Side-chain replacements in a nanobody against an LprI-like protein

The target is the lysozyme inhibitor LprI-like N-terminal domain-containing protein from Enterobacterales.

Target sequence: MKLFLFSIVFASFISSAANDNYSQIDELCRKNNPDINNSVVMGCADSASDDAKKSINESYKQIIRLIKSRYENDPDTANNELTRFELAQKSWLAYRENWCDSQGFLIGSPMYSICRMDENIARADALSDYFEHLTQ

Starting nanobody, numbered sequentially rather than by an antibody scheme: EVQLVESGGGLVQPGGSLTLSCAASGFSFKLYIDAWYRQAPGKKRELVAAIFQHGNTNYMDSVKGRFTISRDNAKNSVYLQMNSLRAEDTAVYYCARFDLGPRSYLSWGQGTLVTVSS

Computed backbone of the complex, before any changes:
């Protein structure tokens, strides 16, 4: 006697409708602001972007403190690594601003905010993961 | 994946209060937005409140001043304080988490019933 197992898939509990941050923010923000236009979507993306910027700053400070502590008895190494890490962050900021201004100009006004939100979220994740790796 | 479990629903009289809780466990991205949705019988699911990771909040107009969303990061939990409840607040309430990252996703709890009735 063969047993046939039919798996019931509850698609309603799987995130299947949207895979990008814009779609998530658009879903959230449109329902709070009927008659939504691009200016309202940009305002919501700015809120999520501000959360990500706070996370970036927290992780940056953690990594700075870790470098200072780890090399407290080797000031030449500490200074080199602090300088390199600061330059990496400044370079990333310059990249974000130019890249997102280009996308906003060429694609349209929601993209100024959406691009910055996406870059900030990705950077926050990257810095948090980097700090976790350094503390292993 | 994050798992979301709601609790605190029940029967309450008009003008009464309830606190809903949502416990999150499992994997989330570093950045996420927590929200409460509700769905009354025969109606569309609607956003009630959302809380951003650093404390910004949004509310639907009909609940402003009556409901308060909050988060306890140490407990990985989200709350909805509902005051001055009305019959139109009767619904199944769902916790949701919008995980923001390279491939974002939305997770749902199974819901908790709130009935506001005399």
């Amino acid at each position: 006697m063969k047993l046939f197992l039919f798996s019931i898939v509850f698609a309603s509990f799987i995130s299947s409708a949207a895979n990008d941050n814009y779609s998530q923010i658009d879903e959230l923000c449109r329902k709070n602001n009927p008659d939504i236009n691009n200016s309202v979507v940009m305002g919501c993306a700015d809120s999520a972007s501000d959360d990500a910027k706070k996370s970036i700053n927290e992780s940056y400070k953690q990594i700075i403190r870790l470098i200072k502590s780890r090399y407290e008895n080797d000031p030449d190494t500490a200074n080199n690594e602090l300088t390199r890490f600061e330059l990496a962050q400044k370079s990333w900021l310059a990249y974000r601003e130019n890249w997102c201004d280009s996308q906003g100009f060429l694609i349209g006004s929601p993209m100024y905010s959406i691009c910055r939100m996406d870059e900030n979220i990705a950077r926050a994740d990257a810095l948090s993961d980097y700090f976790e790796h350094l503390t292993q | 994946e994050v798992q979301l479990v709601e609790s605190g629903g029940g029967l309450v009289q008009p003008g009464g209060s309830l606190t809903l809780s949502c416990a999150a466990s499992g994997f989330s991205f570093k950045l996420y937005i927590d929200a409460w949705y509700r769905q009354a019988p025969g109606k569309k699911r609607e956003l009630v409140a959302a809380i951003f990771q650093h404390g910004n909040t949004n509310y639907m107009d009909s609940v402003k001043g009556r409901f308060t969303i909050s988060r306890d990061n140490a407990k990985n939990s989200v709350y909805l304080q509902m005051n001055s409840l009305r019959a139109e607040d009767t619904a199944v309430y769902y916790c949701a988490r919008f995980d923001l990252g390279p491939r974002s996703y939305l997770s749902w709890g199974q819901g908790t019933l709130v009935t506001v009735s005399s």

All structures and binding effects described here are predicted by computer, not measured in the laboratory.

The first mutant carries L106Y, in the binder's CDR3 loop. The starting design, our initial baseline, cannot be placed reliably on the target, so what L106 touches is unknown. Once L106Y is in the sequence, affinity is predicted to be lower, and leucine stays. The mutant has no reliable placement either, so no contact explains the result.

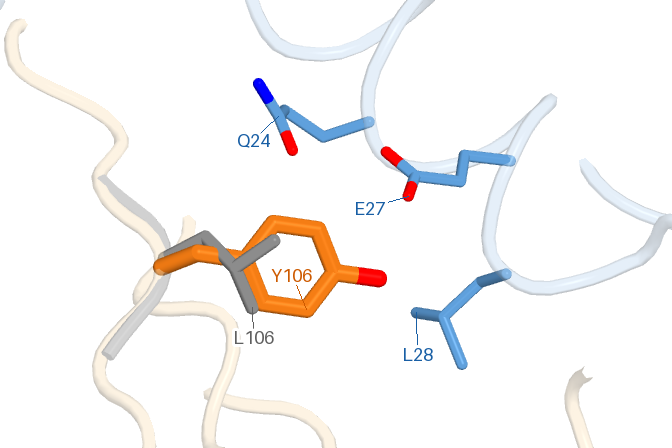
L106Y near target Q24, E27 and L28, with the old binder laid onto the new pose, the old side chain gray, the new one orange and target residues blue. Each close-up shows one of several predicted models, with close polar atoms joined by dashes; the text goes by what most predictions agree on, which may be fewer bonds.

F98S/Y105E exchanges two CDR3 aromatics, whose partners are likewise unknown, for a small polar residue and an acidic one. The change hurts predicted binding and is set aside. The binding mode remains unresolved, and the effects of the two replacements cannot be separated.

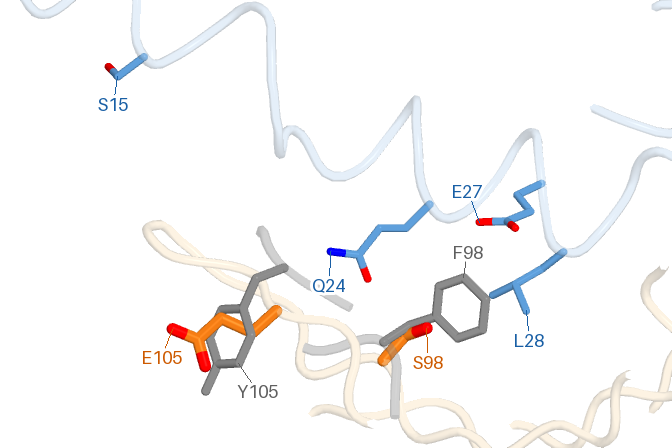
F98S/Y105E with target S15, Q24, E27 and L28.

Y105L changes that tyrosine alone, replacing its ring and hydroxyl with an aliphatic side chain. This mutant is one to drop, as it is expected to bind worse than the baseline. Without a dependable model of the complex, the reason stays open.

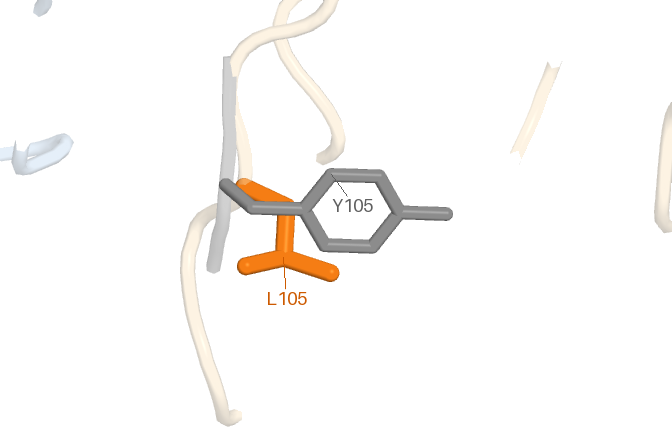
Y105L, with the old binder laid onto the new pose and no target residue near enough to draw.

L100S puts a small polar side chain in place of a CDR3 leucine with no assignable contacts. The computed consequence is weakened binding, so L100 remains. Losing hydrophobic surface may matter, but the mutant offers no settled structure to confirm it.

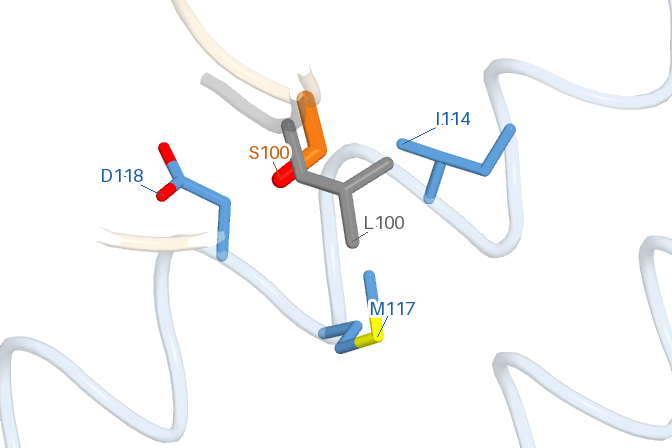
L100S with target I114, M117 and D118, the old binder overlaid on the new pose.

F98L removes the ring at binder position 98, whose surroundings are still undefined, while keeping it hydrophobic. With F98L in the sequence, predicted affinity is higher, and this mutant becomes the baseline. The nanobody now has a credible placement, with L98 against target Q24. The smaller side chain may be easier to accommodate in this background, though there are no earlier contacts to compare.

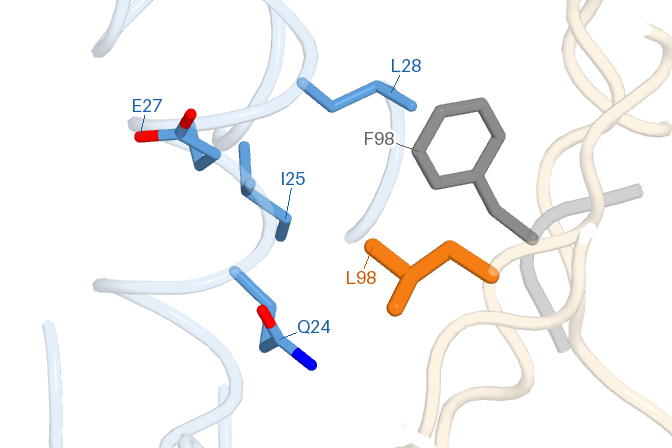
F98L with target Q24, I25, E27 and L28.

H54T lies in CDR2, where the histidine rests against target D51 and K54 and hydrogen-bonds to D51 through both backbone and side chain. The change helps modelled binding and is carried forward. T54 keeps those hydrogen bonds but leaves K54, and the nanobody shifts. Binder I33 now meets target I25, binder Q53 meets D51, and binder R45 forms a backbone hydrogen bond to target N32, while the salt bridge from binder K30 to target E132 is lost. Threonine plausibly satisfies the aspartate with less bulk, letting the binder seat better.

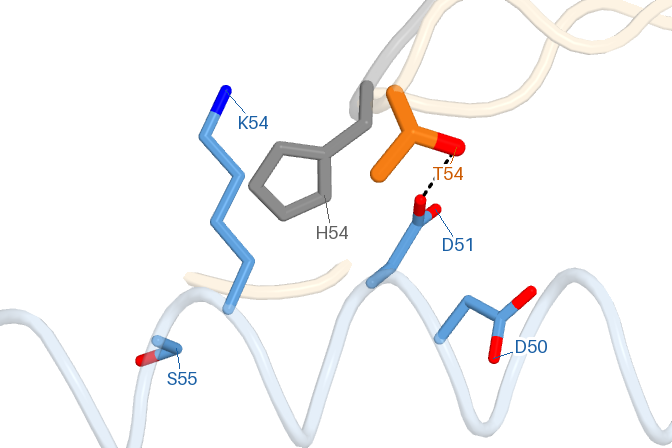
H54T with target D50, D51, K54 and S55.

Y59F/L98F removes a hydroxyl in CDR2 and returns the ring to position 98. In the baseline, Y59 makes a backbone hydrogen bond to target K31, and L98 touches target Q24 and I25. This mutant is a keeper, predicted to bind better, and both replacements enter the baseline. F59 has no lasting contact, while F98 lies across target Q24, E27 and L28. Binder A50, T54 and L100 gain contacts with target L28, D50 and Q24, respectively; binder I33 loses I25, and binder L47 and N58 lose K31. The ring's broader coverage of the helix may help, but this mutant alone cannot apportion credit.

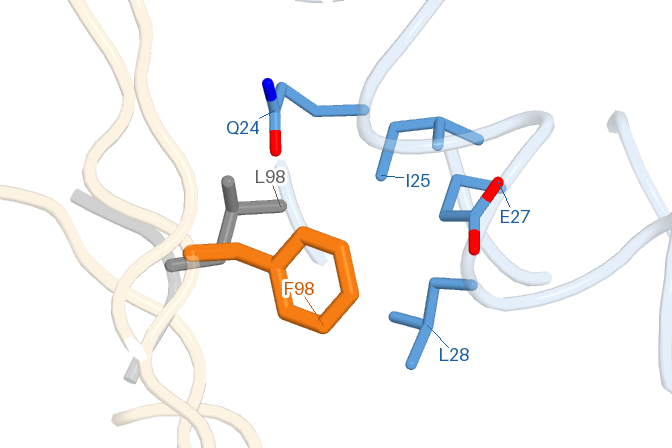
L98F with target Q24, I25, E27 and L28.

L31K/F98V alters two loops. L31, in CDR1, sits against target D51, A52 and I121, while F98 covers Q24, E27 and L28. The predicted consequence is greatly weakened binding, and the baseline stands. The mutant no longer docks in a reliable way. Lysine may bring a charge into a partly nonpolar site, and valine may be too short to reach the helix; either or both could be responsible.

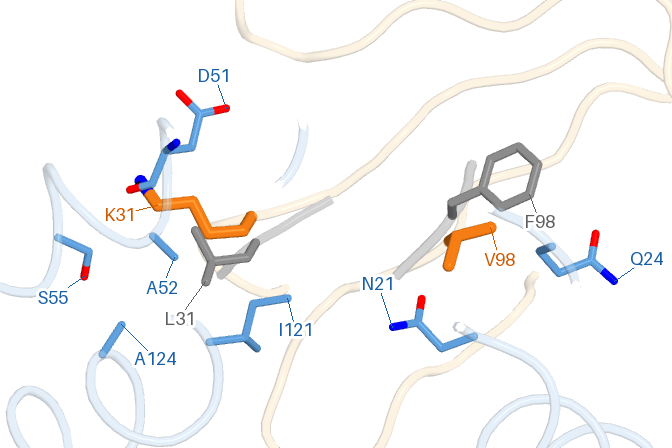
L31K/F98V with target N21, Q24, D51, A52, S55, I121 and A124.

F98L now comes alone, in a baseline containing T54 and F59, where the ring contacts target Q24, E27 and L28. Once leucine is in place, affinity is expected to be lower, so F98 stays. L98 reaches only Q24 and I25. Binder Y37 gains target L28, but binder A50, L100 and S104 lose L28, Q24 and D20, respectively. The same replacement helped earlier, which suggests that the preferred size here depends on how the rest of the nanobody sits.

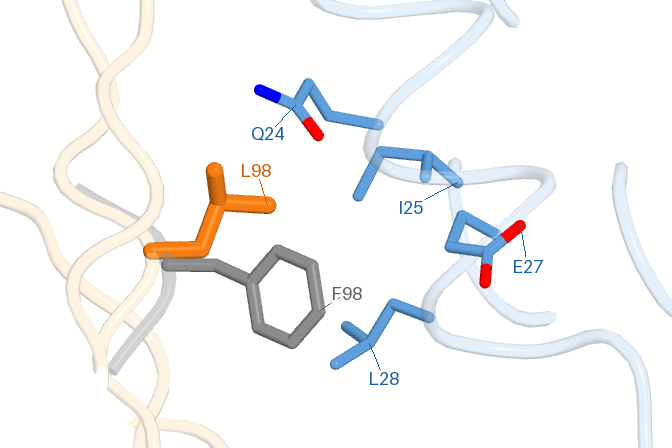
F98L beside target Q24, I25, E27 and L28.

S104P replaces a CDR3 serine that nestles against target D20, N21 and Q24, hydrogen-bonds to N21, and pairs backbone to backbone with N19. The change hurts computed binding and is not kept. Proline touches all of these residues but forms neither hydrogen bond. It lacks both a hydroxyl and a backbone NH, which probably accounts for the cost in this background.

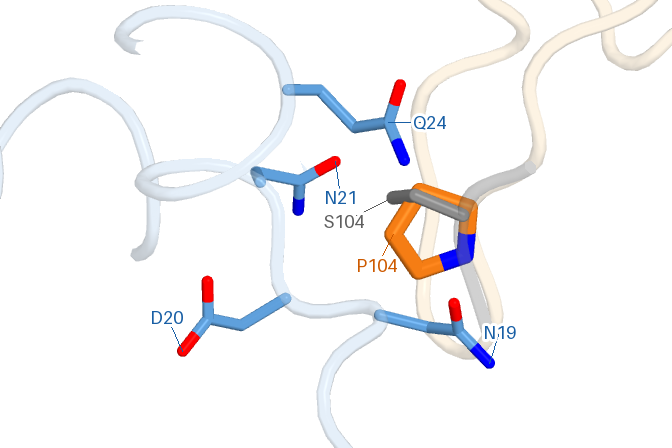
S104P with target N19, D20, N21 and Q24.

R103K keeps the positive charge of a CDR3 residue that only grazes target N19. The mutant is dropped, with binding predicted to be worse. Lysine is just as marginal a neighbor of N19, but binder A50, F98 and L100 lose target L28, E27 and Q24, respectively. The local contact does not explain this; arginine may support the loop's position indirectly.

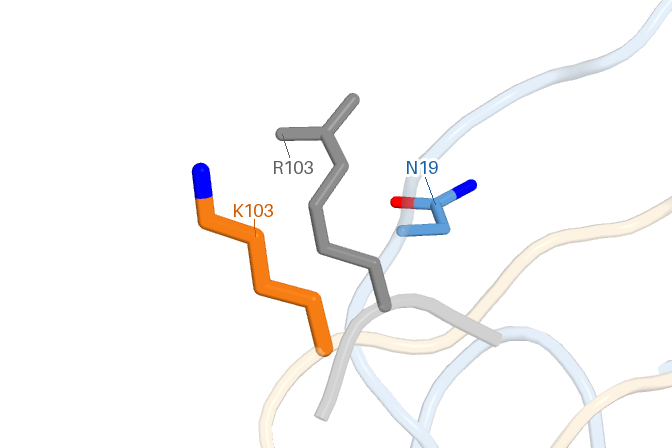
R103K with target N19.

T54N/N58Y/S104K spans CDR2 and CDR3. T54 hydrogen-bonds to target D51 and touches D50 and K54, N58 is at the edge of contact with target C29 and C44, and S104 bonds to N19 and N21. The modelled consequence is much weaker binding, so none is retained. No trustworthy arrangement of the complex emerges. Disturbing two hydrogen-bonding sites together is a plausible cause, but no single replacement can be blamed.

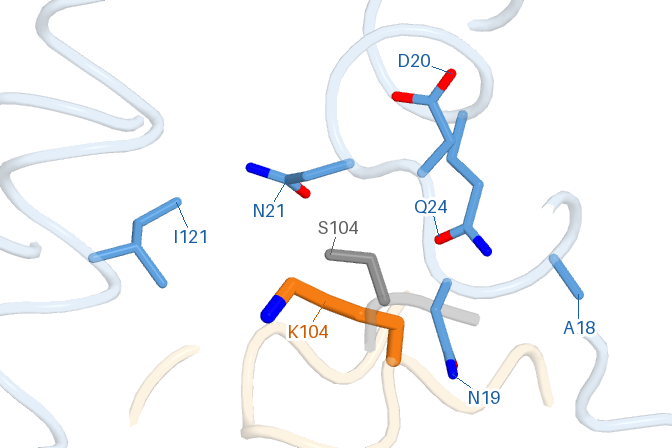
S104K with target A18, N19, D20, N21, Q24 and I121.

N58F/F98L/S104P combines a CDR2 replacement with two CDR3 replacements. Beforehand, N58 scarcely reaches target C29 and C44, F98 covers Q24, E27 and L28, and S104 bonds to N19 and N21. With all three in the sequence, predicted affinity is higher, and the mutant becomes the baseline. F58 meets target V40, L98 touches Q24, I25 and L28, and P104 lies along N19, D20, N21 and Q24. In the binder's framework, Y37 gains a hydrogen bond to the backbone of L28 and a contact with K31, and L47 moves from L28 to C29. Binder A50 loses L28, and T54 loses D50.

F98L and S104P were each unfavorable alone on the same baseline. One reading is that a ring against nonpolar V40 reseats the binder in a way that suits them. N58F is not tested alone, however, so the gain belongs to the combination.

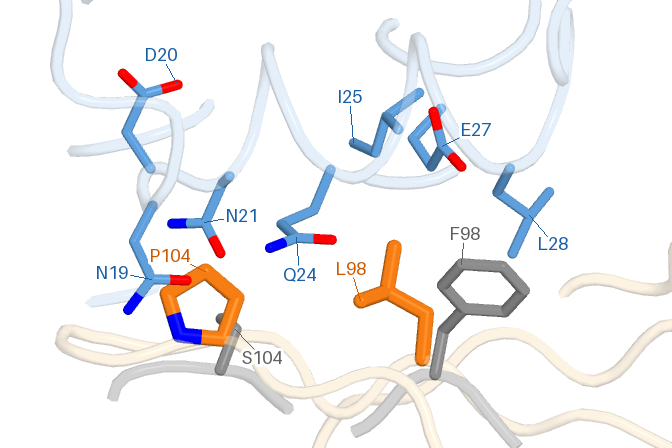
S104P and F98L with target N19, D20, N21, Q24, I25, E27 and L28.

A50V/L100H enlarges a CDR2 alanine that just brushes target L28 and replaces a CDR3 leucine lying against target N21, I25 and I121. The change severely hurts predicted binding and is discarded. V50 only skims L28 and C29. H100 hydrogen-bonds to N21 and still touches both isoleucines, while binder Y37 loses K31. A polar ring beside two hydrophobic residues may cost more than its hydrogen bond repays, though valine could also contribute.

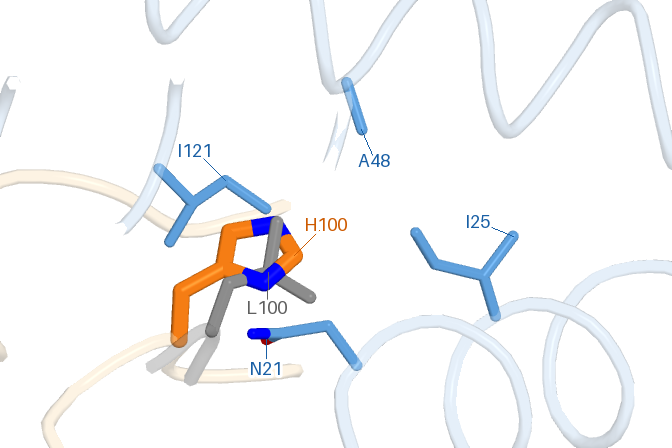
L100H with target N21, I25, A48 and I121.

T54K/G101Y/P104Y enlarges three compact residues. T54 hydrogen-bonds to target D51, the backbone of G101 in CDR3 bonds to target N21, and P104 rests on N19, D20, N21 and Q24. This mutant is one to drop, expected to bind far worse. It has no dependable placement, so new contacts cannot be read. The tyrosines may crowd the target or reshape the loop, and lysine, though opposite in charge to D51, may not reproduce threonine's short hydrogen bond.

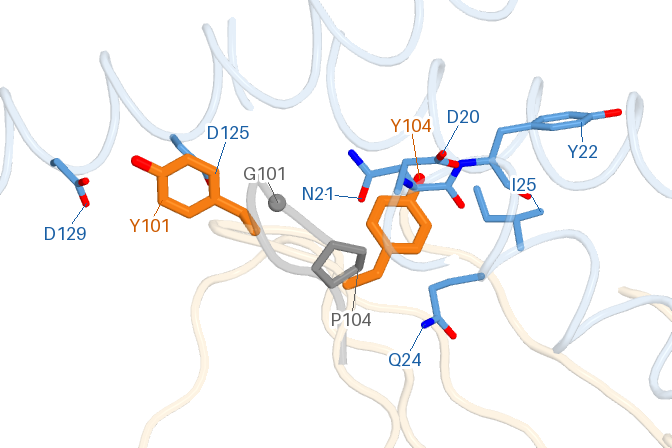
P104Y and G101Y, laid onto the earlier design's pose, with target D20, N21, Y22, Q24, I25, D125 and D129.

L106V shortens a CDR3 leucine that makes only glancing contact with target Q24 and L28. The predicted consequence is sharply weakened binding, and leucine stays. V106 retains just a faint contact with Q24, and binder Y37 loses target K31. These small differences do not explain so large an effect, although valine's branching next to the backbone might alter the loop.

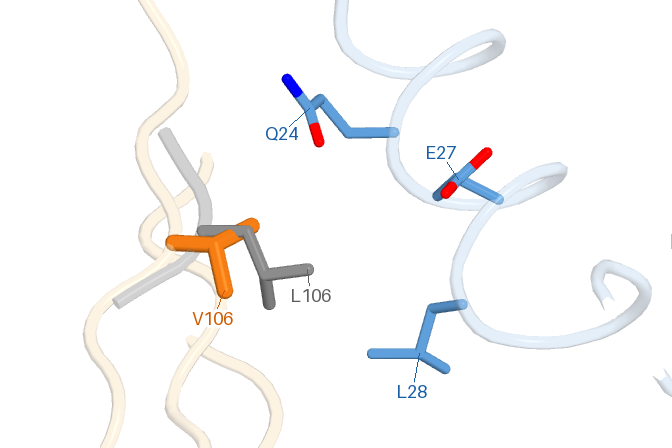
L106V with target Q24, E27 and L28.

The best design overall is therefore the N58F/F98L/S104P mutant, which differs from the start by H54T/N58F/Y59F/F98L/S104P. It is predicted to bind far better than the starting nanobody, with a confidently modelled interface.

Final sequence: EVQLVESGGGLVQPGGSLTLSCAASGFSFKLYIDAWYRQAPGKKRELVAAIFQTGNTFFMDSVKGRFTISRDNAKNSVYLQMNSLRAEDTAVYYCARLDLGPRPYLSWGQGTLVTVSS

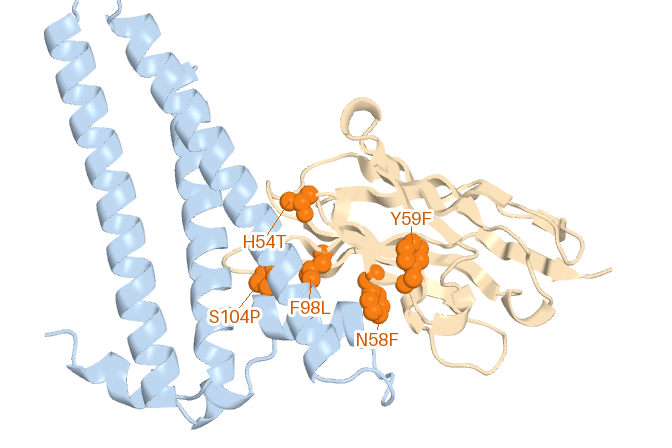
The whole final complex, with the target pale blue, the binder pale orange and side chains that differ from the start as orange spheres.

The predictions favor a binder that covers the target's nonpolar helical surfaces with hydrophobic side chains. Binder I33 and L98 cover target I25 and L28, binder L100 spans I25 and I121, and binder L31 meets A52 and I121. The binder's aromatic F52 lies on target C44, S47 and A48, and F58 on V40. The framework joins in, with Y37 at target L28 and K31 and L47 at C29.

Around this packing, they favor compact hydrogen-bonding groups: binder T54 and the Q53 backbone for target D51, binder N56 for S47, and the backbone of binder G101 for N21. Positions 98 and 104 depend on context, with leucine and proline appearing alongside F58 in the best design, but phenylalanine and serine preferred in the preceding baseline.

The predictions also favor keeping binder R103, Y105 and L106, despite their scant direct contact. They disfavor serine at 100 and, on the less certain evidence of combined replacements, warn against charge at 31, histidine at 100, side chains smaller than leucine at 98, and bulky ones at 54, 101 and 104.